The target was a RidA family protein from Pseudomonadota.

Target sequence: MTLQKKLHRSGPYADLFSQGVQVDNTLYLAGQVGMDDSGSIPDDLLSQMTLAYQNVASVLAEFGAGMDNIVDETWFVTDVNDCMAQVEALFTQRHMIYGKAPEVSQTLVQIGALVDPALKIEIKCIAVLG

Starting antibody Fv, numbered sequentially along each chain: VH: QVQLQESGPGLVAPSQSLSITCTVSGFSLTDYSMNWVRQPPGKGLEWLGMILFDGSTSYNSALKSRLSISKDNSKSQVFLKMNSLHTDDTARYYCARGLVGSGSYWGQGTTLTVSS VL: DIVLTQSPASLSASVGETVTITCRASGNVNNILAWYQQKQGKSPQLLVYYTNFLADGVPSRFSGSGSGTQYSLKINSLQPDDFGSYYCQHSYYNRVTFGGGTKLEIK

Predicted complex (target, then binder):
Amino acid sequence: MTLQKKLHRSGPYADLFSQGVQVDNTLYLAGQVGMDDSGSIPDDLLSQMTLAYQNVASVLAEFGAGMDNIVDETWFVTDVNDCMAQVEALFTQRHMIYGKAPEVSQTLVQIGALVDPALKIEIKCIAVLG
Amino acid sequence: QVQLQESGPGLVAPSQSLSITCTVSGFSLTDYSMNWVRQPPGKGLEWLGMILFDGSTSYNSALKSRLSISKDNSKSQVFLKMNSLHTDDTARYYCARGLVGSGSYWGQGTTLTVSS
Amino acid sequence: DIVLTQSPASLSASVGETVTITCRASGNVNNILAWYQQKQGKSPQLLVYYTNFLADGVPSRFSGSGSGTQYSLKINSLQPDDFGSYYCQHSYYNRVTFGGGTKLEIK
């Protein structure tokens, strides 16, 4: 069986890797960070998480998919204690972003660093087309 | 499919209490958060509060002392209660699902008139 | 809480014209800004979410833009069906705020 890949490349790292890769009905998304179209990074974790999800949604849209197609996500955070101190606000906003209680598996882990020291979170998702 | 329908008393005297029910179908209240929004005649939309899927609540700061939102998941009903009514509370009252992201469903609203 | 200030409060325009409605936030809303359309006697309907994503079924002549505290809804080539009121809306965690509205009248 020959593996058929549908690729999408955008943003500042488009020359280095694909931001989305589709194989059959499965989408593998590159991790997204809390950076807007101008390259600005909000200071607070909640705003960064919100922008990261908006960036996930933008890549999904290139494949005709939406947030309801996500089945798995990983949160890479630079400070798990800061994250847990505001977990109610973060997960309430996440629920609102998905539009309902998300039907996704999740991993939340602390890491040593992200590519820019201002970044507090990166979100990696896998989605399935219906 | 997804349907939201408000029902309430229509006319209430000042200083009394309002109780409005939002009955939903096509989805579970254990999966979705619900909002109350009102609109006085000829005026804009005013968010009153929400009840999250887990039952926690949040209210408009200016109205918080007079508002209570609750739900009954098994009956698919969300309740808005407002005490100490004034004539300024005359409005059409809506329940709504999804005021974040791509999905938004609103009831047709129910009119409350607060008058002597 | 965030306060959203819309301008203009009302405007009239002819079919085929392009109009822009603005929404200014009292603080940075980080692109979490939606636009609703409400026709006379009807419930509000979502047009745009996250600043510039069109809701399902919304024509491409509608577009949203902005960042930080300044946001706009642009309607190209106005159609008769576009008259009504428009509201911007922001939500953050467990808080929701609407703008004061803009009434669009078509001649």
């Amino acid at each position: 069986m020959t593996l058929q890949k549908k690729l999408h490349r955008s943003g500042p790292y488009a020359d280095l890797f694909s931001q989305g890769v589709q194989v059959d009905n499965t989408l593998y998304l590159a991790g997204q960070v809390g950076m807007d179209d101008s390259g600005s990074i909000p200071d607070d974790l909640l705003s960064q998480m919100t922008l990261a999800y908006q960036n996930v949604a933008s890549v999904l849209a290139e494949f005709g998919a939406g947030m309801d197609n996500i089945v798995d996500e990983t949160w890479f955070v630079t400070d798990v204690n800061d994250c847990m101190a505001q977990v109610e606000a973060l997960f309430t906003q996440r629920h609102m972003i998905y539009g309902k209680a998300p039907e996704v598996s999740q991993t939340l882990v602390q890491i040593g660093a992200l590519v820019d020291p201002a970044l507090k979170i990166e979100i990696k998702c896998i989605a399935v087309l219906g | 499919q997804v349907q939201l329908q408000e029902s309430g008393p229509g006319l209430v005297a000042p200083s009394q209490s309002l109780s409005i029910t939002c009955t939903v179908s096509g989805f579970s209240l254990t999966d979705y958060s619900m909002n109350w929004v009102r609109q006085p005649p000829g005026k804009g939309l005013e968010w009153l509060g929400m009840i999250l899927f887990d039952g926690s609540t949040s209210y408009n700061s200016a109205l918080k002392s007079r508002l209570s939102i609750s739900k009954d998941n098994s009956k698919s009903q969300v309740f808005l209660k407002m005490n100490s009514l004034h004539t300024d509370d005359t409005a059409r009252y809506y329940c709504a699902r999804g005021l974040v992201g791509s999905g938004s469903y609103w009831g047709q609203g129910t009119t409350l008139t607060v008058s002597s | 809480d965030i306060v959203l200030t819309q301008s203009p409060a009302s405007l009239s325009a002819s079919v085929g014209e392009t109009v822009t409605i603005t929404c200014r936030a009292s603080g940075n809303v980080n692109n979490i800004l939606a636009w609703y359309q409400q026709k006379q006697g009807k419930s509000p309907q979502l047009l745009v979410y996250y600043t510039n994503f069109l809701a399902d079924g919304v024509p491409s002549r509608f577009s949203g833009s902005g960042s930080g505290t300044q946001y706009s809804l642009k309607i190209n080539s106005l159609q008769p069906d576009d008259f009504g009121s428009y509201y911007c809306q922001h939500s953050y965690y467990n808080r929701v705020t609407f703008g004061g509205g803009t009434k669009l009248e078509i001649k």

Every structure and outcome here came from computational prediction, and none was measured in the laboratory.

The first variant, heavy D31M/Y32D/G101E, was computed to be strongly unfavorable. In the starting design, heavy D31 formed a backbone hydrogen bond with target A101, heavy Y32 lay against the target loop at G99 and K100, and heavy G101 had no consistent contact. The variant could not be placed reliably, and the starting design remained the running best.

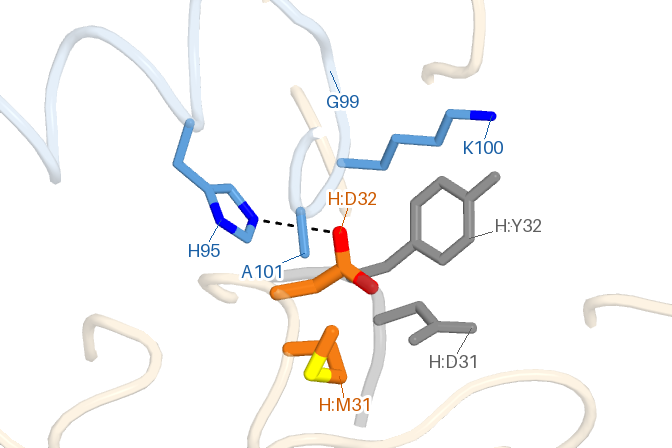
Heavy Y32D and D31M beside target H95, G99, K100 and A101, with old side chains gray, new ones orange and target residues blue. Throughout, dashed lines are the polar contacts of just the one model drawn; the discussion ignores those that don't recur across predictions.

Heavy D31K with light N30D/Y92N was also highly unfavorable in the calculation. Light N30 had hydrogen-bonded to target S47, while light Y92 had bonded to target D44 and rested on L46. No dependable complex emerged, so the effects of these replacements could not be separated from the charge reversal at heavy 31.

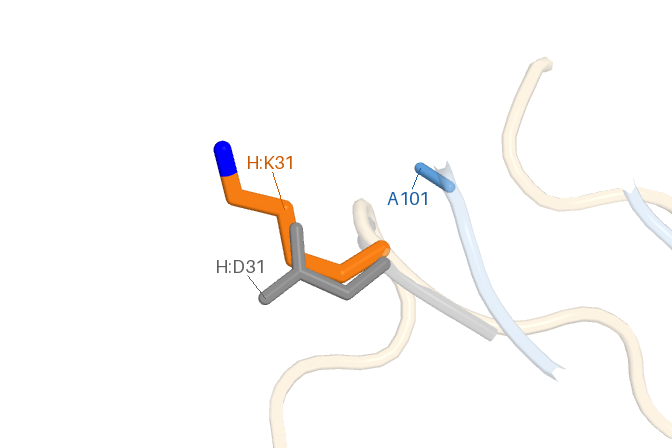
Heavy D31K near target A101, overlaid on the earlier design's pose.

Combining heavy Y32D/F53I with light Y93L gave a strongly unfavorable prediction. Three aromatic rings disappeared together: heavy Y32 from target G99 and K100, heavy F53 from target H95, and light Y93 from target E88, A89 and T92. Leucine also could not reproduce the light tyrosine's hydrogen bond to E88. The binding arrangement became uncertain.

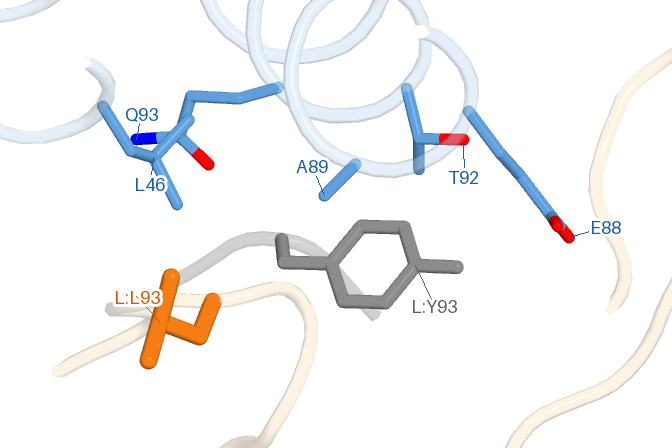
Light Y93L near target E88, A89, T92 and Q93, overlaid on the earlier design's pose.

Light I32L, in CDR-L1, was computed to be strongly favorable and became the running best. Leucine touched target T50 just as isoleucine had, but its neighbors gained contacts. Light N30 now packed against T50, and light N31 met target L51 and hydrogen-bonded to Q54. Moving the side-chain branch away from the backbone probably let the loop settle more closely against this target helix.

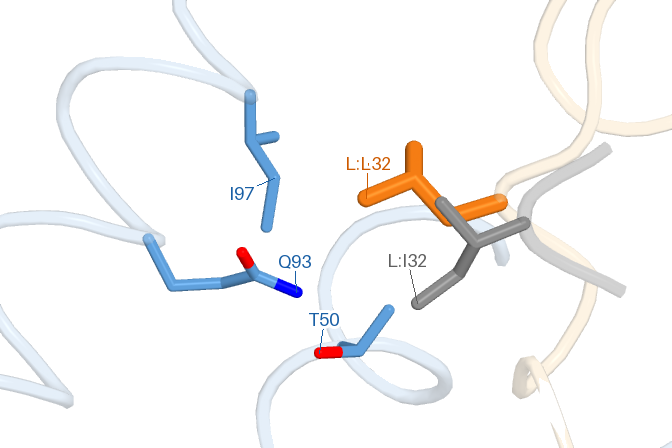
Light I32L with target T50, Q93 and I97.

The replacement light Y50Q was computed to be very unfavorable. This CDR-L2 tyrosine had packed against target Y53, Q54 and I97 and hydrogen-bonded to the backbone of T50 and Q54. Glutamine can form hydrogen bonds too, but may have lacked the reach and packing surface required, and it yielded no reliable complex.

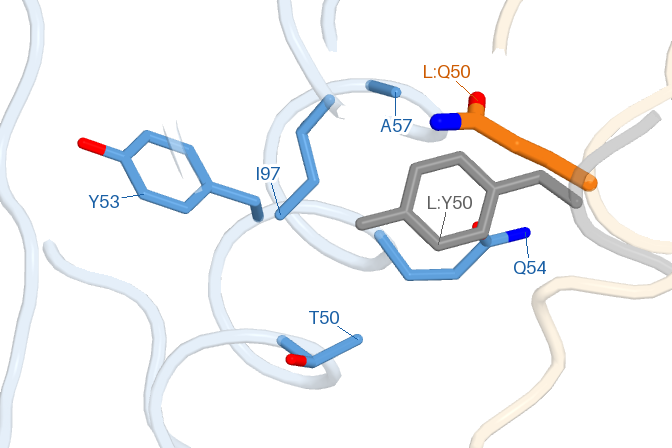
Light Y50Q among target T50, Y53, Q54 and I97.

For heavy D31H with light F53S/Y92L, the prediction was again strongly unfavorable. Heavy D31 had made backbone hydrogen bonds with target H95 and A101, light F53 had covered target A57 and S58, and light Y92 had touched target L46. Serine would offer little cover, but with the variant's position unresolved, no single cause could be identified.

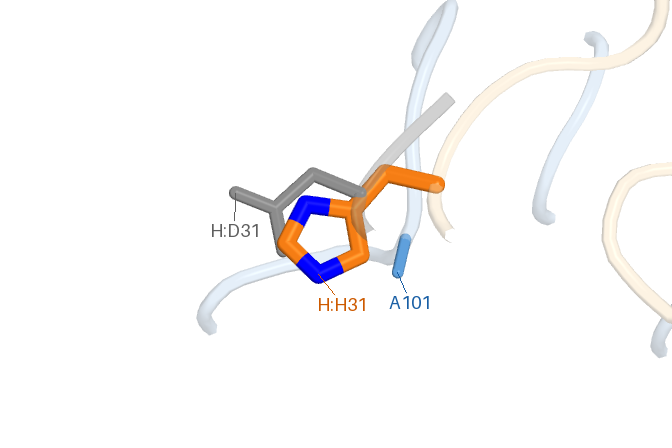
Heavy D31H beside target A101.

Light Y50T proved highly unfavorable in the model. Threonine touched only target Q54, losing the tyrosine's hydrogen bonds and its contacts with target Y53 and I97. Elsewhere, light N30 left target T50, light N31 lost its bond to Q54, heavy L52 left target M96, and heavy D54 approached the similarly charged target E88. A short side chain here apparently unsettled both chains.

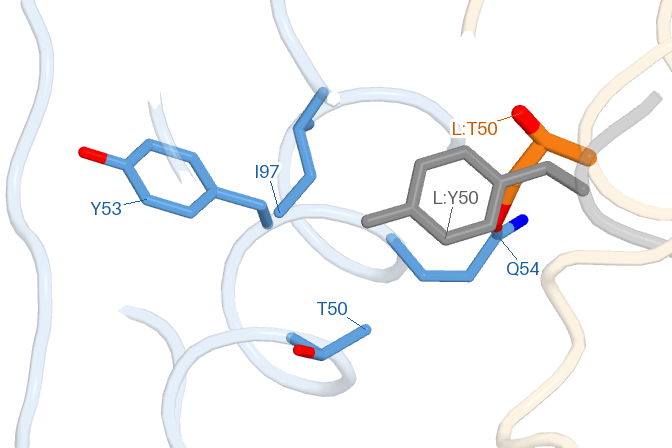
Light Y50T with target T50, Y53, Q54 and I97.

Heavy Y32F/S33N with light L32D was computed to be strongly unfavorable, and no trustworthy arrangement was found. The heavy replacements altered contacts with target G99, K100 and M96. The light replacement put a charge where leucine had packed against target T50, a plausible penalty that this variant did not isolate.

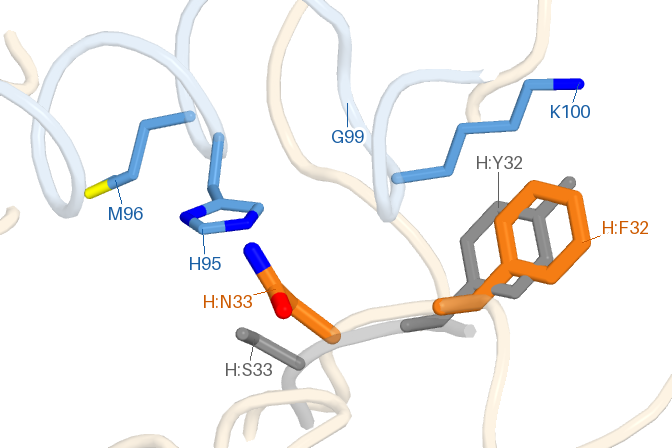
Heavy Y32F and S33N near target H95, M96, G99 and K100.

A similarly large unfavorable effect was predicted for heavy D31L/Y32T/M50I. The original residues had contacted target H95 and A101, G99 and K100, and M96, respectively. Threonine and isoleucine are shorter than the residues they replaced and might have fallen short, but the complex was too uncertain to show this.

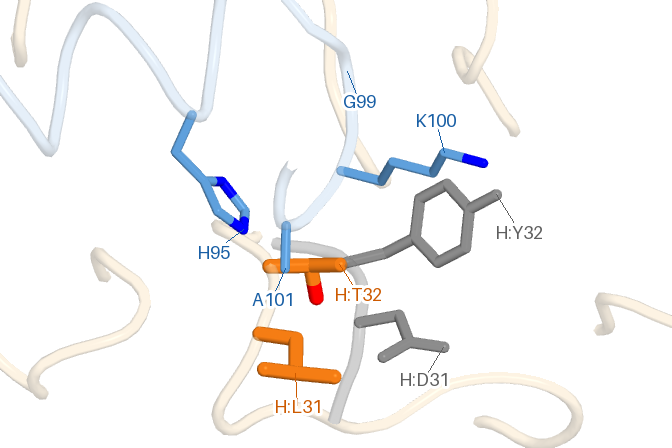
Heavy D31L and Y32T near target H95, G99, K100 and A101.

Heavy Y32E alone was computed to be strongly unfavorable. Glutamate might have been expected to pair with target K100, yet no credible complex formed. The result suggested that the ring's broad contact with target G99 and K100 mattered more than a complementary charge.

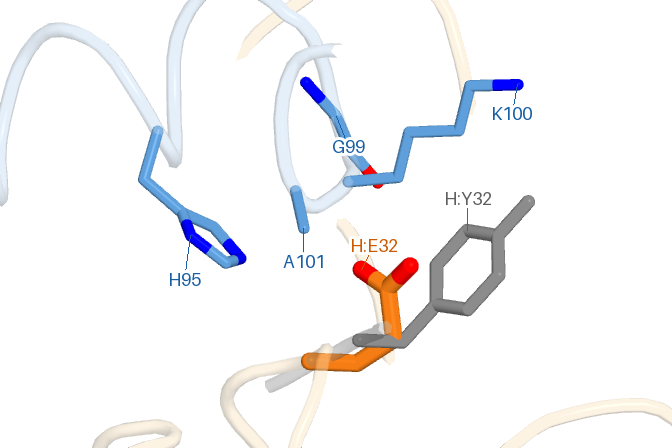
Heavy Y32E beside target G99, K100 and A101.

Heavy F53L with light N30H/F53H came out as highly unfavorable in the prediction. The phenylalanines had rested on target H95 (heavy) and on A57 and S58 (light). Light N30 had bonded to target S47 while fitting against T50 and L51, where a histidine ring might be too bulky. The variant's placement was too doubtful to test that idea.

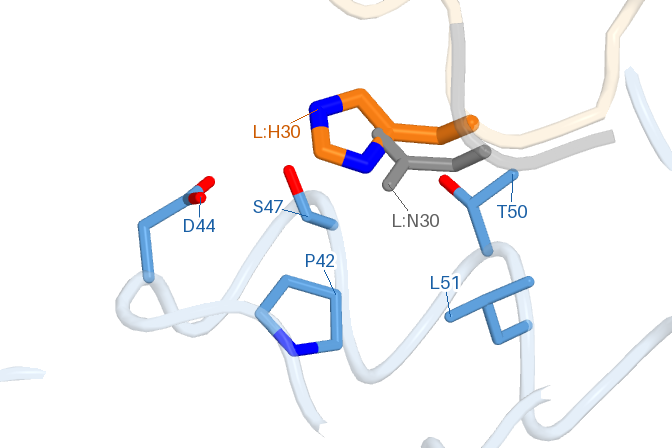
Light N30H near target S47, T50 and L51, overlaid on the earlier design's pose.

Light F53L was computed to be essentially neutral and was not retained. Leucine preserved the packing against target A57 and S58, while light Y50 gained contact with A57 and heavy L52 lost contact with target M96. This patch seemed to accept hydrophobic cover without requiring an aromatic ring.

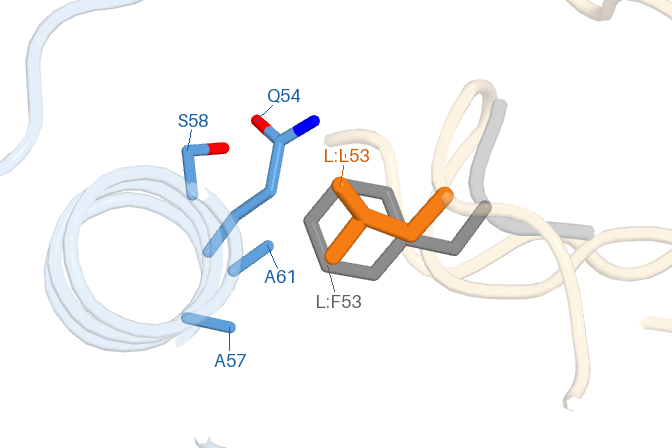
Light F53L with target Q54, A57, S58 and A61.

The calculation found light Y92D, in CDR-L3, favorable, making it the running best. Aspartate gave up the tyrosine's contact with target L46 and only grazed Q93 and M96, while neighboring light Y93 took over L46. Heavy M50 and L52 no longer packed against M96. Room for light Y93 may have helped, although the contacts did not clearly explain the gain.

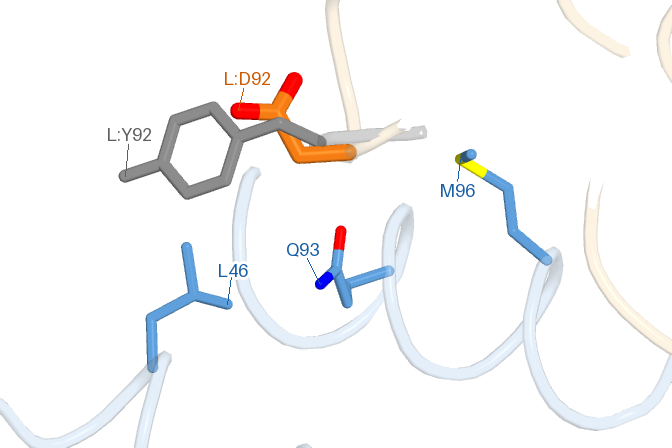
Light Y92D near target L46, Q93 and M96.

Heavy D31E/S33Y/V100Q was computed to be favorable and was carried forward as the running best. Heavy S33 had only brushed target H95, whereas tyrosine packed against target M96. Heavy Q100 largely gave up the contact valine had made with M96. Heavy E31 kept the backbone bond to target A101, but lost the one to H95 and sat near the negatively charged E103. The new ring may have outweighed these costs, but no replacement was tested alone.

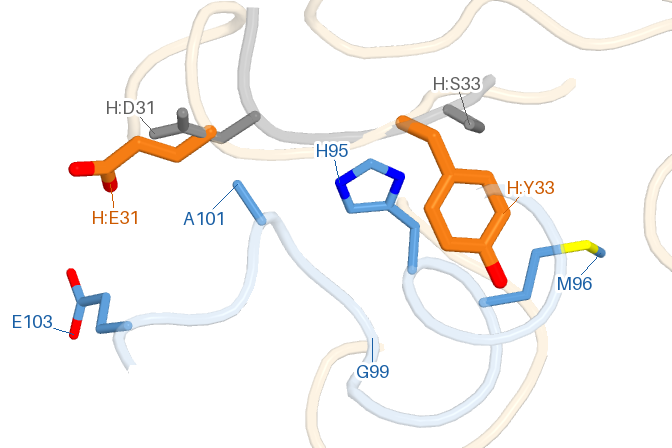
Heavy D31E and S33Y with target H95, M96, A101 and E103.

Heavy Y32F/Y33F/F53L made no appreciable computed difference, leaving the running best unchanged. Heavy F32 touched target G99 as well as K100. Heavy F33 kept target M96 and added T92 and H95, including a backbone hydrogen bond to H95, and heavy L53 still met H95. The tyrosine hydroxyls thus appeared dispensable in this combination, and additional contacts did not guarantee improvement.

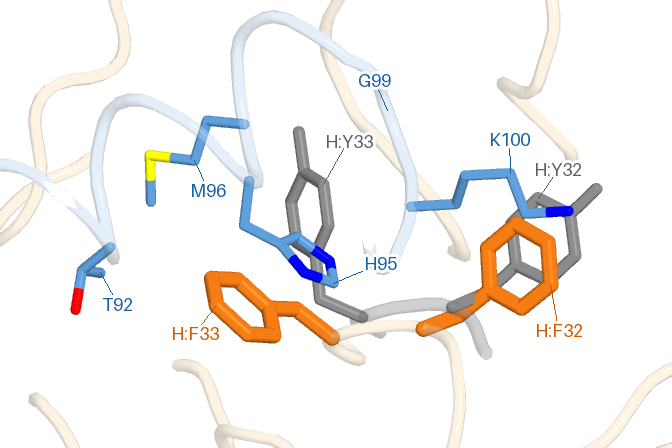
Heavy Y33F and Y32F near target T92, H95, M96, G99 and K100.

Light L32K was computed to be strongly unfavorable. Leucine had been nestled against target T50 and I97, whereas lysine gave no convincing complex. Burying a charge at this largely nonpolar contact was probably costly, which would also fit the earlier variant containing light L32D.

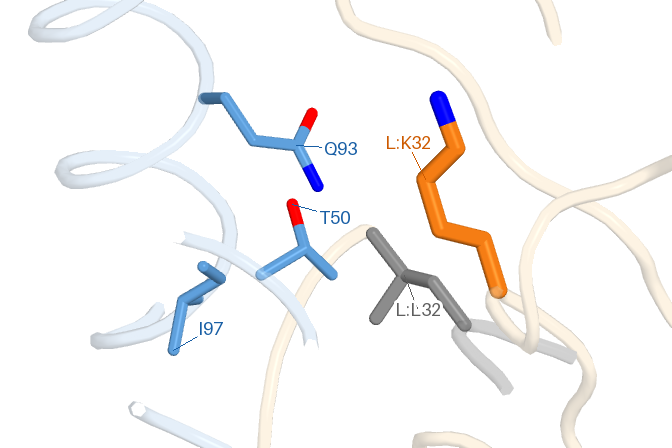
Light L32K with target T50, Q93 and I97.

With light Y50R, the computed effect was about neutral, and tyrosine was kept. Arginine lost the packing against target Y53 and Q54, and light N31 lost its bond to Q54. However, arginine retained a backbone hydrogen bond with Q54, touched target I97 and bonded to its backbone. Its length and flat, hydrogen-bonding tip probably provided the reach that glutamine and threonine lacked.

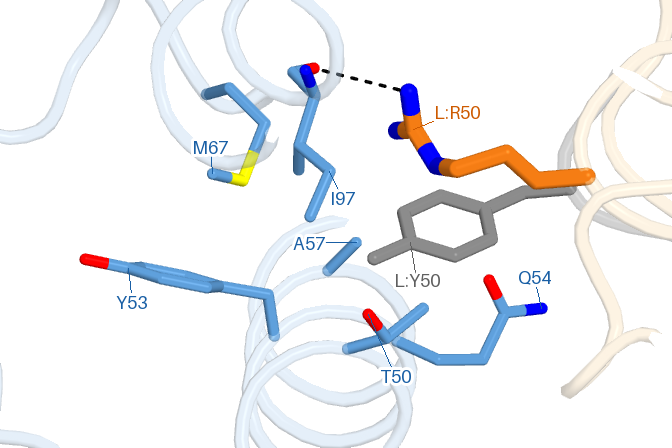
Light Y50R among target T50, Y53, Q54 and I97.

The best design overall carried heavy D31E/S33Y/V100Q and light I32L/Y92D. It was computed to be much more favorable than the start, with a confidently modelled interface.

Final sequence: VH: QVQLQESGPGLVAPSQSLSITCTVSGFSLTEYYMNWVRQPPGKGLEWLGMILFDGSTSYNSALKSRLSISKDNSKSQVFLKMNSLHTDDTARYYCARGLQGSGSYWGQGTTLTVSS VL: DIVLTQSPASLSASVGETVTITCRASGNVNNLLAWYQQKQGKSPQLLVYYTNFLADGVPSRFSGSGSGTQYSLKINSLQPDDFGSYYCQHSDYNRVTFGGGTKLEIK

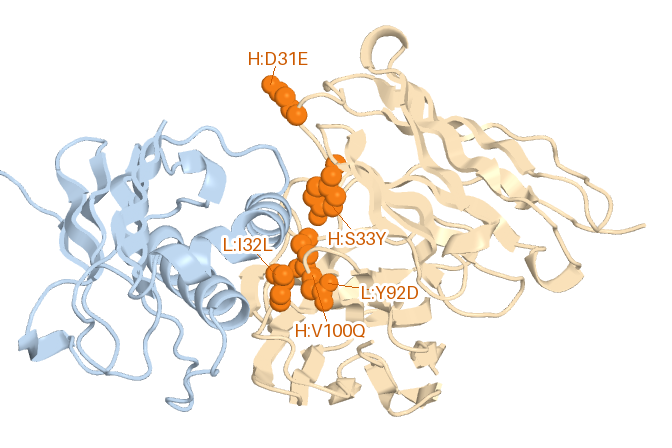
The final complex, with the target pale blue, the binder pale orange and side chains differing from the start as orange spheres.

Against the target helix spanning S47 to S58, the predictions favored leucine at light 32 and a long, hydrogen-bonding side chain at light 50, either tyrosine or arginine. Both positions also reached target I97. The light asparagines N30 and N31 supplied hydrogen bonds to target S47 and Q54, while phenylalanine or leucine at light 53 covered A57 and S58. Aspartate was preferred to tyrosine at light 92, beside the light Y93 ring that spanned target L46, A89, T92 and Q93.

On the heavy chain, the predictions favored an aromatic ring at 32 against target K100 and, less certainly, another at 33 against M96. Hydrophobic residues at heavy 52 and 53 covered target T92 and H95, and heavy 31 held a backbone bond to A101. The clearest replacements to avoid were lysine at light 32, glutamine or threonine at light 50, and glutamate at heavy 32.